Target, arsenate reductase from Psittacicella: MTESITVYGIKTCTTVRLHIKVLKEQGFNVDFHDYLSQGVDKDKFTQALQDLGWDQVINLRARNFATLGAEAKEYFKQLAQTKNHEFDEKGFALVQEQPRIIKRPLVERNGHFQLN
Starting binder, a 65-residue minibinder: NEEFEESEAAFDRFMSRLLNIMRLLVRAGFSRRQMKRVFRRIMAGTDNNESEEEEMFRIIMRRVA

In silico complex, binder last:
């Protein structure tokens, strides 16, 4: 297949790199977005929420999630429990401060997000 | 760019060695649980959460088992 796919994650995450290799083996043209060096884009994150929801986009079991303050953790748990798909300014600001809590990899194909 | 390509080569070497080790464990009759323990030791210090390590382990087991 000659379709382009964008993989979102952390450059140093070996699992993300493995996913990129698997997709390239399958014939896709793969672009990579590193949250740490390139930031978290509001429009793309909004699309990911619409497609997947807070419950799938935030990794509640991430090491860096455990280090959040109690109020922030509870806020994300509420967004996840209600299966909210809407953009939320407070949630987005927290994600921008700690992008390591985003589920990785996220895969964008044809303008829509999926979990690999 | 050259920096990303060099890190990709390093990743390829890491993956080749990991797969070789895991294949040897399969041939030696190690259980999945024993193989997972070895895998987790190899992955120690890498920039992966436990969930990502588990996903990677599943992918690797499909390739070697």
């Amino acid at each position: 297949m000659t379709e382009s796919i964008t993989v979102y994650g952390i450059k140093t995450c070996t699992t993300v790199r493995l996913h990129i290799k698997v997709l390239k083996e399958q014939g896709f043209n793969v672009d990579f977005h590193d949250y740490l060096s390139q930031g978290v884009d509001k429009d793309k994150f909004t699309q990911a929420l619409q497609d997947l929801g807070w419950d799938q986009v935030i990794n509640l079991r991430a090491r860096n999630f455990a280090t959040l303050g109690a109020e922030a953790k509870e806020y994300f748990k509420q967004l996840a429990q209600t299966k909210n798909h809407e953009f939320d300014e407070k949630g987005f600001a927290l994600v921008q401060e700690q992008p390591r809590i985003i589920k990785r990899p996220l895969v964008e194909r044809n303008g829509h997000f999926q979990l690999n | 760019n050259e920096e990303f390509e060099e890190s990709e080569a390093a990743f390829d070497r890491f993956m080749s060695r990991l797969l070789n080790i895991m294949r040897l464990l399969v041939r030696a009759g190690f259980s999945r649980r024993q193989m997972k323990r070895v895998f987790r030791r190899i992955m120690a210090g890498t920039d992966n959460n436990e969930s990502e390590e588990e996903e990677m382990f599943r992918i690797i087991m499909r390739r070697v088992a």
The structures and the outcomes below were all computed, each outcome resting on a modeled interface score, and nothing here was measured in a laboratory.

The first step made one change to the starting design, N49D. N49 sat in the binder's loop before helix 3, where its side chain hydrogen-bonded to the backbone of the target's R63 and rested against the target's A62. The change was predicted to be deleterious, so the starting design stayed the running best. D49 kept both contacts and added salt bridges to the target's R63 and R104, but the neighboring binder residue D47 lost its own salt bridge and backbone hydrogen bond to R104. The new acid may have competed with D47 for the same arginine.

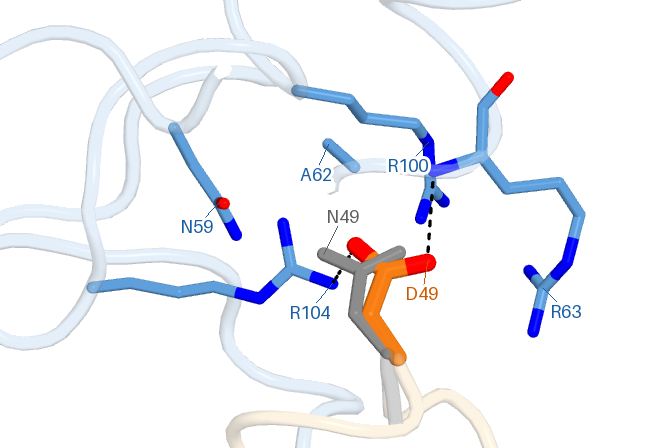
Close-up of N49D, with the old side chain in gray, the new one in orange and the target's residues, including A62, R63 and R104, in blue. The close-ups each come from a single predicted structure, whose polar contacts are dashed; the text follows the consensus of the predictions, so the two can differ.

The second step paired E53W with R63L, both in helix 3. E53 made only slight contact with the target's T15, while the binder's R63 formed a salt bridge with the target's E25. The pair scored far below the running best, which did not change. The model gave no reliable placement for either new side chain. Leucine has no charge to offer E25, which may be part of the loss, but the two changes were not tested apart.

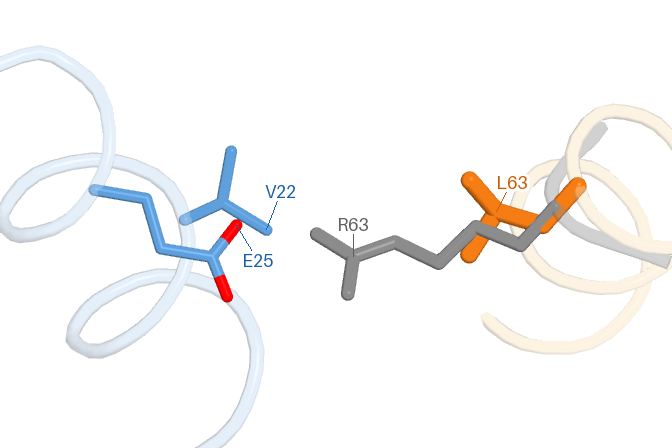
Close-up of R63L, laid onto the earlier design's pose, with the target's V22 and E25.

Next came E8R, in helix 1. E8 lay against the target's K21 and formed a salt bridge with it. The change was predicted to be neutral, and the running best was kept. R8 gave up that salt bridge and put a positive charge near the target's K24. Elsewhere, the binder's F4 gained contact with K11 and E55 with T15, which may have offset the cost.

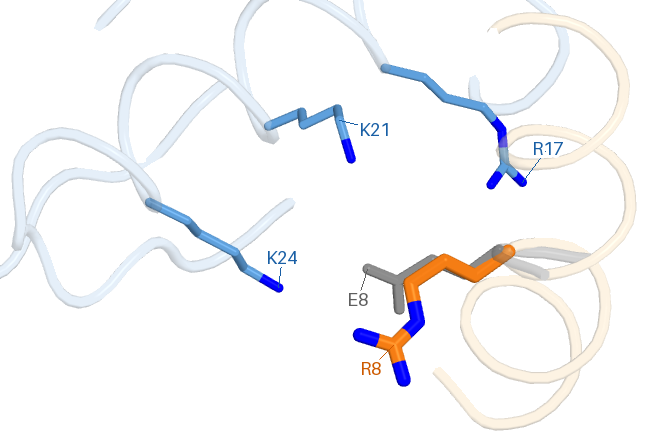
Close-up of E8R, with the target's R17, K21 and K24.

The fourth step combined F4E in helix 1 with E52Y in helix 3. F4 touched the target's K11 and R17 only lightly. E52 did more: it formed a salt bridge with the target's R104, lay against T15 and R104, and made a hydrogen bond to T15 through its own backbone. Together the changes were predicted to be strongly deleterious, and the starting design remained the running best. Neither new residue had a dependable modeled position. Tyrosine cannot replace the negative charge facing R104, a likely contributor, though the pair leaves the blame unassigned.

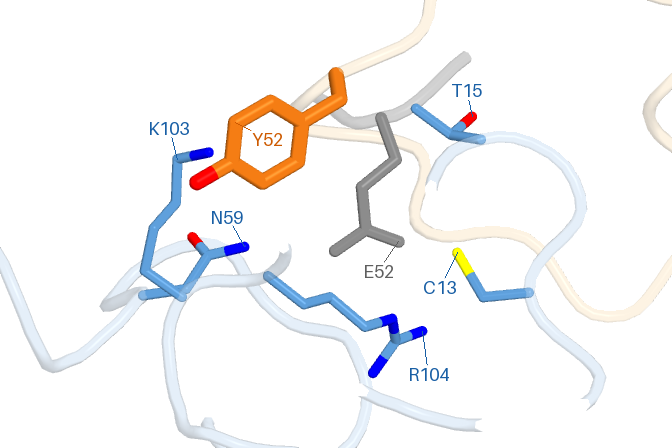
Close-up of E52Y, laid onto the earlier design's pose, with the target's C13, T15 and R104.

Two neighbors in helix 3 changed in the following step, E55Q and M56F. E55 hydrogen-bonded to the target's H19 and N116, touched H19, and formed a salt bridge with K103; M56 lay against T14, T15 and L18. This pair scored above the running best and replaced it. Q55 kept the hydrogen bonds to H19 and N116 and gained contact with T15, without the salt bridge to K103. F56 covered the same three residues as M56, perhaps more fully with its aromatic ring. How much each change contributed is unknown.

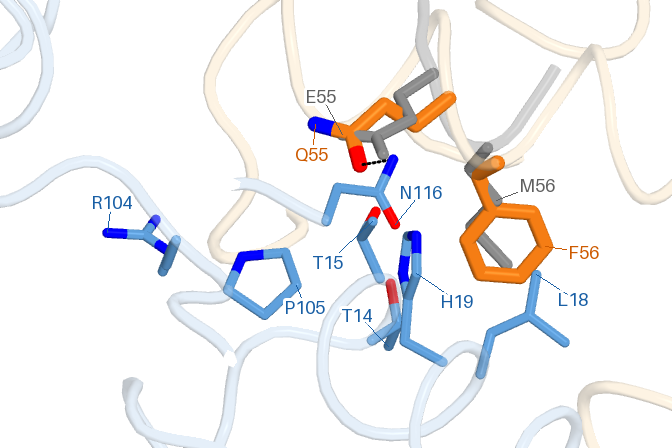
Close-up of E55Q and M56F, with the target's T14, T15, L18, H19 and N116.

From this new running best, the sixth step tried N49E and F56L. N49 still contacted A62 and the backbone of the target's R63, and F56 still covered T14, T15 and L18. The combination was predicted to be strongly deleterious and was dropped. E49 kept the contacts of N49, but L56 touched T14 and L18 only weakly, and other binder residues, M15, E52 and Q55, each lost a contact. Leucine is smaller than phenylalanine and has no ring, so it may have covered this patch less well.

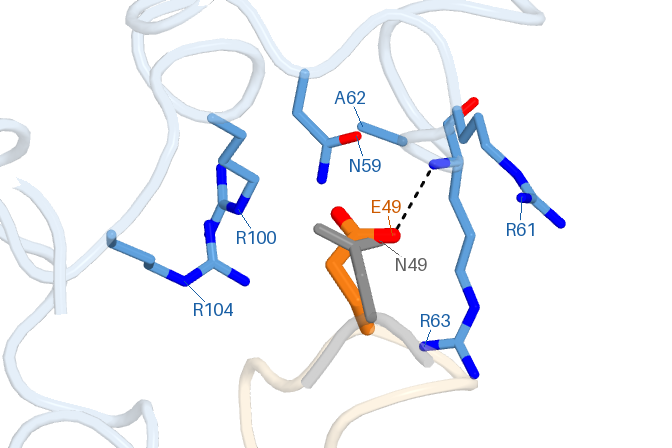
Close-up of N49E, with the target's A62, R63 and R104.

Two shorter acids came next, N48D in the loop and E52D in helix 3. N48 made a dense set of hydrogen bonds: to the target's T14 and T15, to the backbone of T15, and from its own backbone to the target's R63. E52, which now also touched C13, kept its salt bridge to R104. The pair scored far below the running best, which stood. The model was unsure where either aspartate would sit. N48D replaces a neutral amide with a charged acid, and E52D shortens the side chain; either could have hurt.

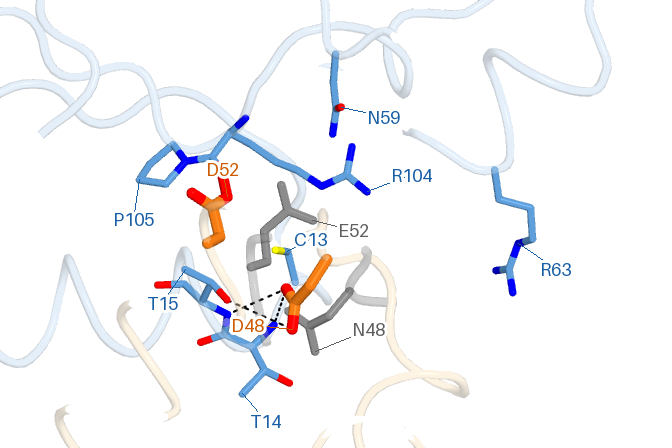
Close-up of N48D and E52D, with the target's T14, T15, R63 and R104.

The eighth step made S7Q in helix 1 and E53S in helix 3. S7 hydrogen-bonded to the target's R17, and E53 only grazed T15. The outcome was predicted to be strongly deleterious, leaving the running best in place. Q7 lay against R17 but no longer hydrogen-bonded to it, while S53 touched T15 as lightly as before. Elsewhere, D47 lost its backbone hydrogen bond to R104 and Q55 its contact with T15. The longer side chain at position 7 may have fitted less well, though the changes came together.

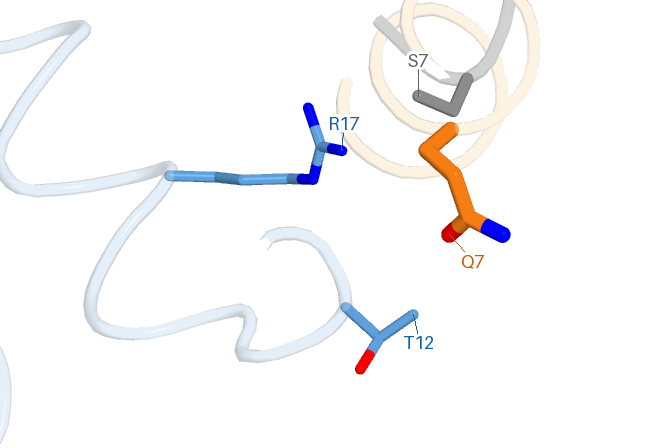
Close-up of S7Q, with the target's T12 and R17.

I59L, in helix 3, was then tried alone. I59 rested against the target's L18. The change scored below the running best and was not carried forward. L59 still touched L18 and added contact with H19, so the contacts do not explain the loss.

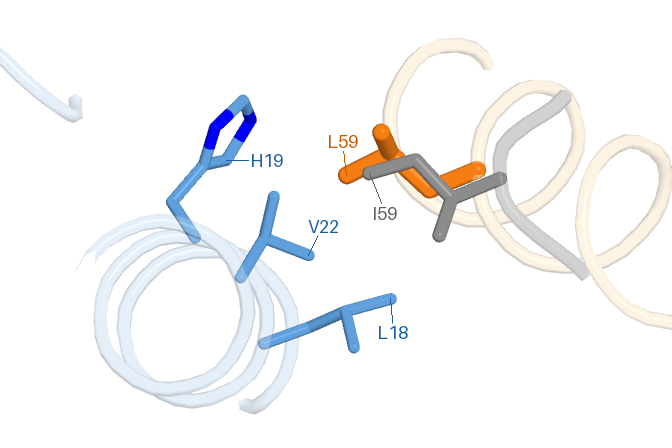
Close-up of I59L, with the target's L18, H19 and V22.

The tenth step returned to N49D, now alongside A65Q at the binder's last residue. N49 had the same contacts as before, and A65 had no steady contact with the target. The pair was predicted to be strongly deleterious, so the running best held. Neither new side chain was placed with confidence. An extra acid at position 49 may again have been unwelcome, but the part played by A65Q is unclear.

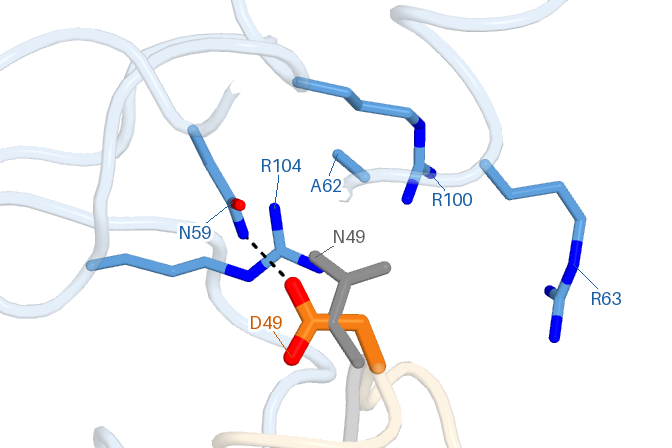
Close-up of N49D, with the target's A62, R63 and R104.

E52M and F56H, both in helix 3, followed. E52 supplied the salt bridge to R104 and contacts with C13 and T15; F56 covered T14, T15 and L18. Together they scored far below the running best and were set aside. The model offered no trustworthy position for either. Methionine lacks the charge of E52, and histidine is more polar than phenylalanine, so both may have contributed.

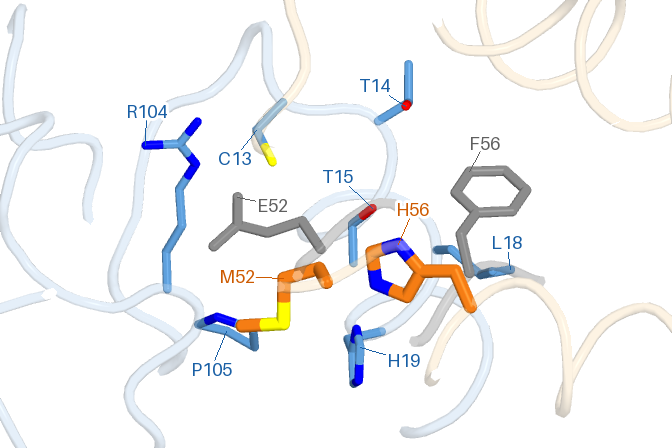
Close-up of E52M and F56H, laid onto the earlier design's pose, with the target's C13, T14, T15, L18 and R104.

The next step put E53L beside F56Y. E53 made its usual slight contact with T15, and F56 had the three contacts just described. This combination, too, was predicted to be strongly deleterious, and the running best was unchanged. Both new side chains were left without a clear modeled position. Tyrosine keeps the ring but adds a polar hydroxyl, which may suit this patch poorly; E53L could equally be responsible.

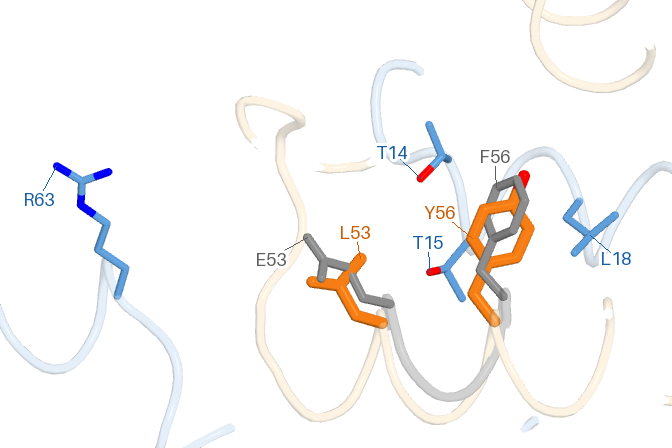
Close-up of F56Y and E53L, with the target's T14, T15, L18 and R63.

In helix 1, F11R was tested alone. F11 lay against the target's T14, R17 and L18. The prediction was strongly deleterious, and F11 was retained. R11 had no reliable modeled placement. The change swapped a nonpolar ring for a positive charge near the target's own R17, a probable source of repulsion.

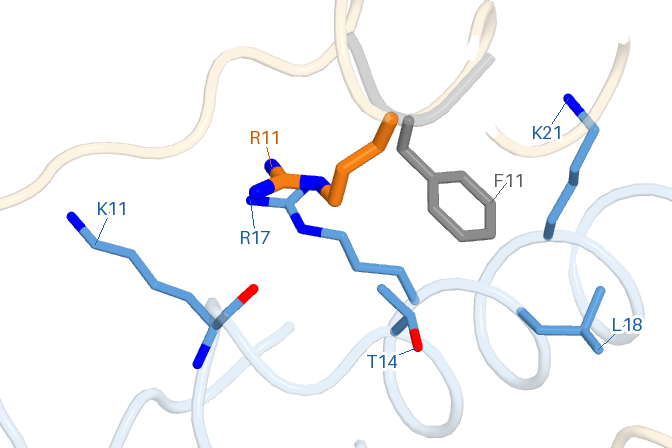
Close-up of F11R, laid onto the earlier design's pose, with the target's T14, R17, L18 and K21.

The fourteenth step was L18V, also in helix 1. The binder's L18 had no steady contact with the target. The change was predicted to be beneficial, and the design carrying it became the running best. V18 did not touch the target either, although the binder's F14 gained contact with T14. The contacts alone do not show why the smaller side chain helped.

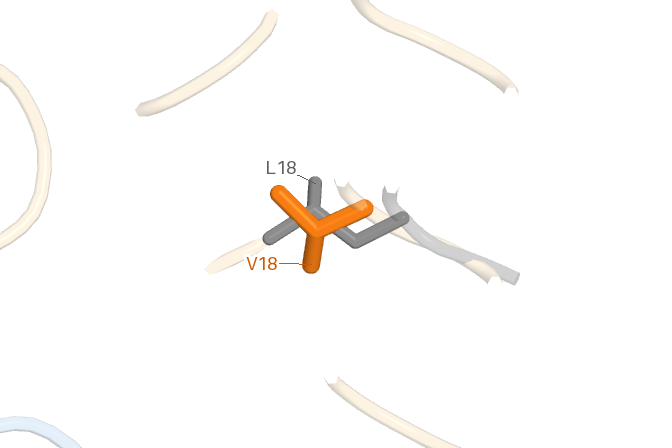
Close-up of L18V, where no target residue is close enough to be drawn.

E52D was now made by itself. E52 held its salt bridge to R104, its contacts with C13, T15 and R104, and its backbone hydrogen bond to T15. The change scored far below the running best, which kept E52. D52 could not be placed confidently. Since aspartate has the same charge, its shorter reach is the likely problem.

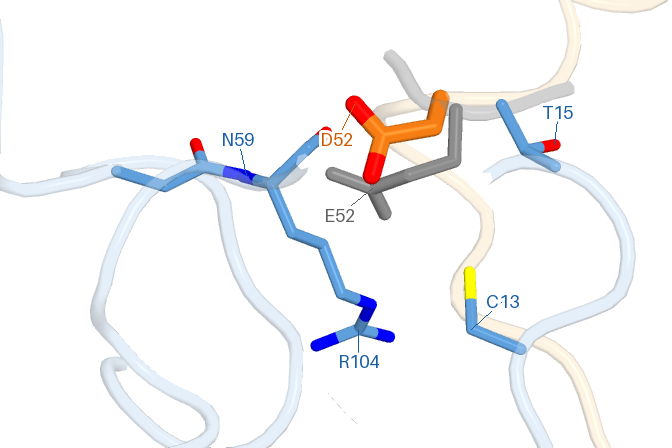
Close-up of E52D, laid onto the earlier design's pose, with the target's C13, T15 and R104.

D47I in the loop and E50F in helix 3 were changed together. D47 formed salt bridges with the target's R100 and R104, hydrogen-bonded to T12, and made a backbone hydrogen bond to R104; E50 formed a salt bridge with R61. The pair was predicted to be strongly deleterious and was rejected. Neither replacement settled into a dependable position. Both changes removed a negative charge facing arginines, which probably mattered, though their shares are unknown.

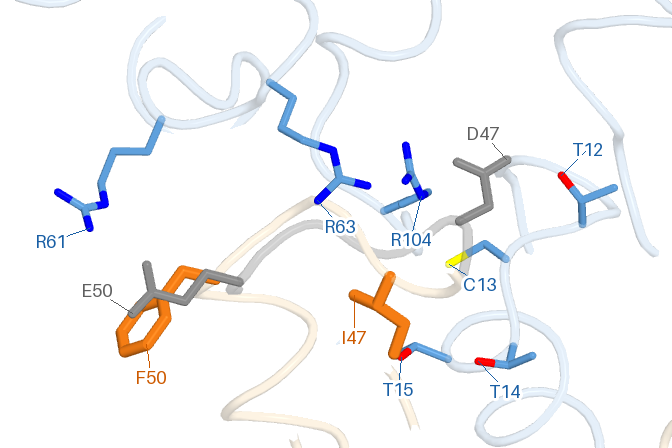
Close-up of D47I and E50F, laid onto the earlier design's pose, with the target's T12, R61 and R104.

The seventeenth step made E52Q alone, at the residue whose salt bridge and contacts were described above. It scored far below the running best, and E52 stayed. Q52 had no confident placement. Glutamine is close to glutamate in size but uncharged, so the missing charge is the likely cause.

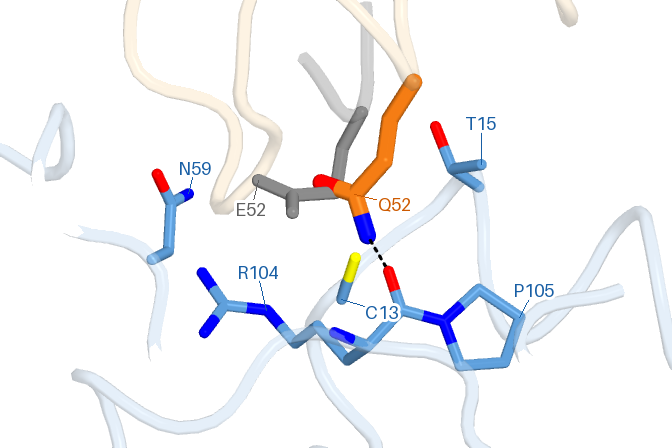
Close-up of E52Q, with the target's C13, T15 and R104.

No further change was tried, so the overall best was the design carrying E55Q, M56F and L18V, predicted to score far above the starting design: NEEFEESEAAFDRFMSRVLNIMRLLVRAGFSRRQMKRVFRRIMAGTDNNESEEEQFFRIIMRRVA

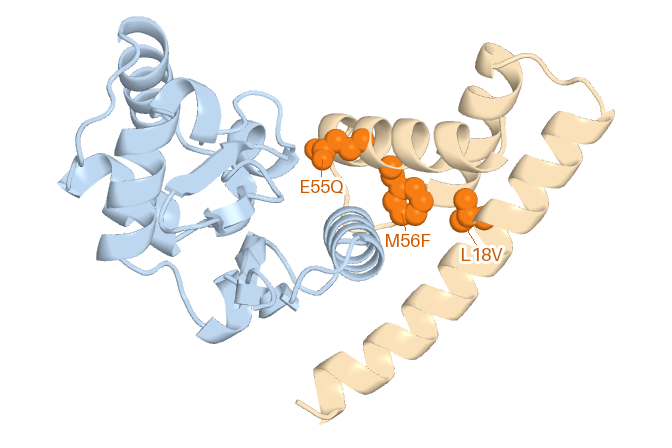
The whole final complex, with the target in pale blue, the binder in pale orange and the side chains that differ from the start as orange spheres.

For this target, the predictions favor a binder that meets a positively charged surface with well-placed acids. The clearest case is position 52, where glutamate faces R104: aspartate and glutamine each failed alone, so both the length and the charge of glutamate appear to matter. D47, facing R100 and R104, and E50, facing R61, are also worth keeping, although they were only changed together. More acid is not automatically better: N49D was unfavorable alone, and the uncharged N49 is the safer choice. N48, with its many hydrogen bonds, also looks best left as asparagine, though its only test was shared with E52D.

The predictions also favor nonpolar side chains over T14, T15 and L18. F11 should stay aromatic and uncharged, as arginine there was strongly unfavorable. Phenylalanine at 56 belongs to the favored pair with Q55, while leucine, histidine and tyrosine all appeared in failed pairs, so the preference is suggestive rather than proven. At 59, isoleucine is favored over leucine.

Around the edges, S7 and the binder's R63 are best kept for their contacts with R17 and E25, with the caution that each was tested only in a pair. Position 8 tolerated a reversal of charge. Position 18 shows that a residue without target contact can still affect the predicted result, so such positions deserve testing too.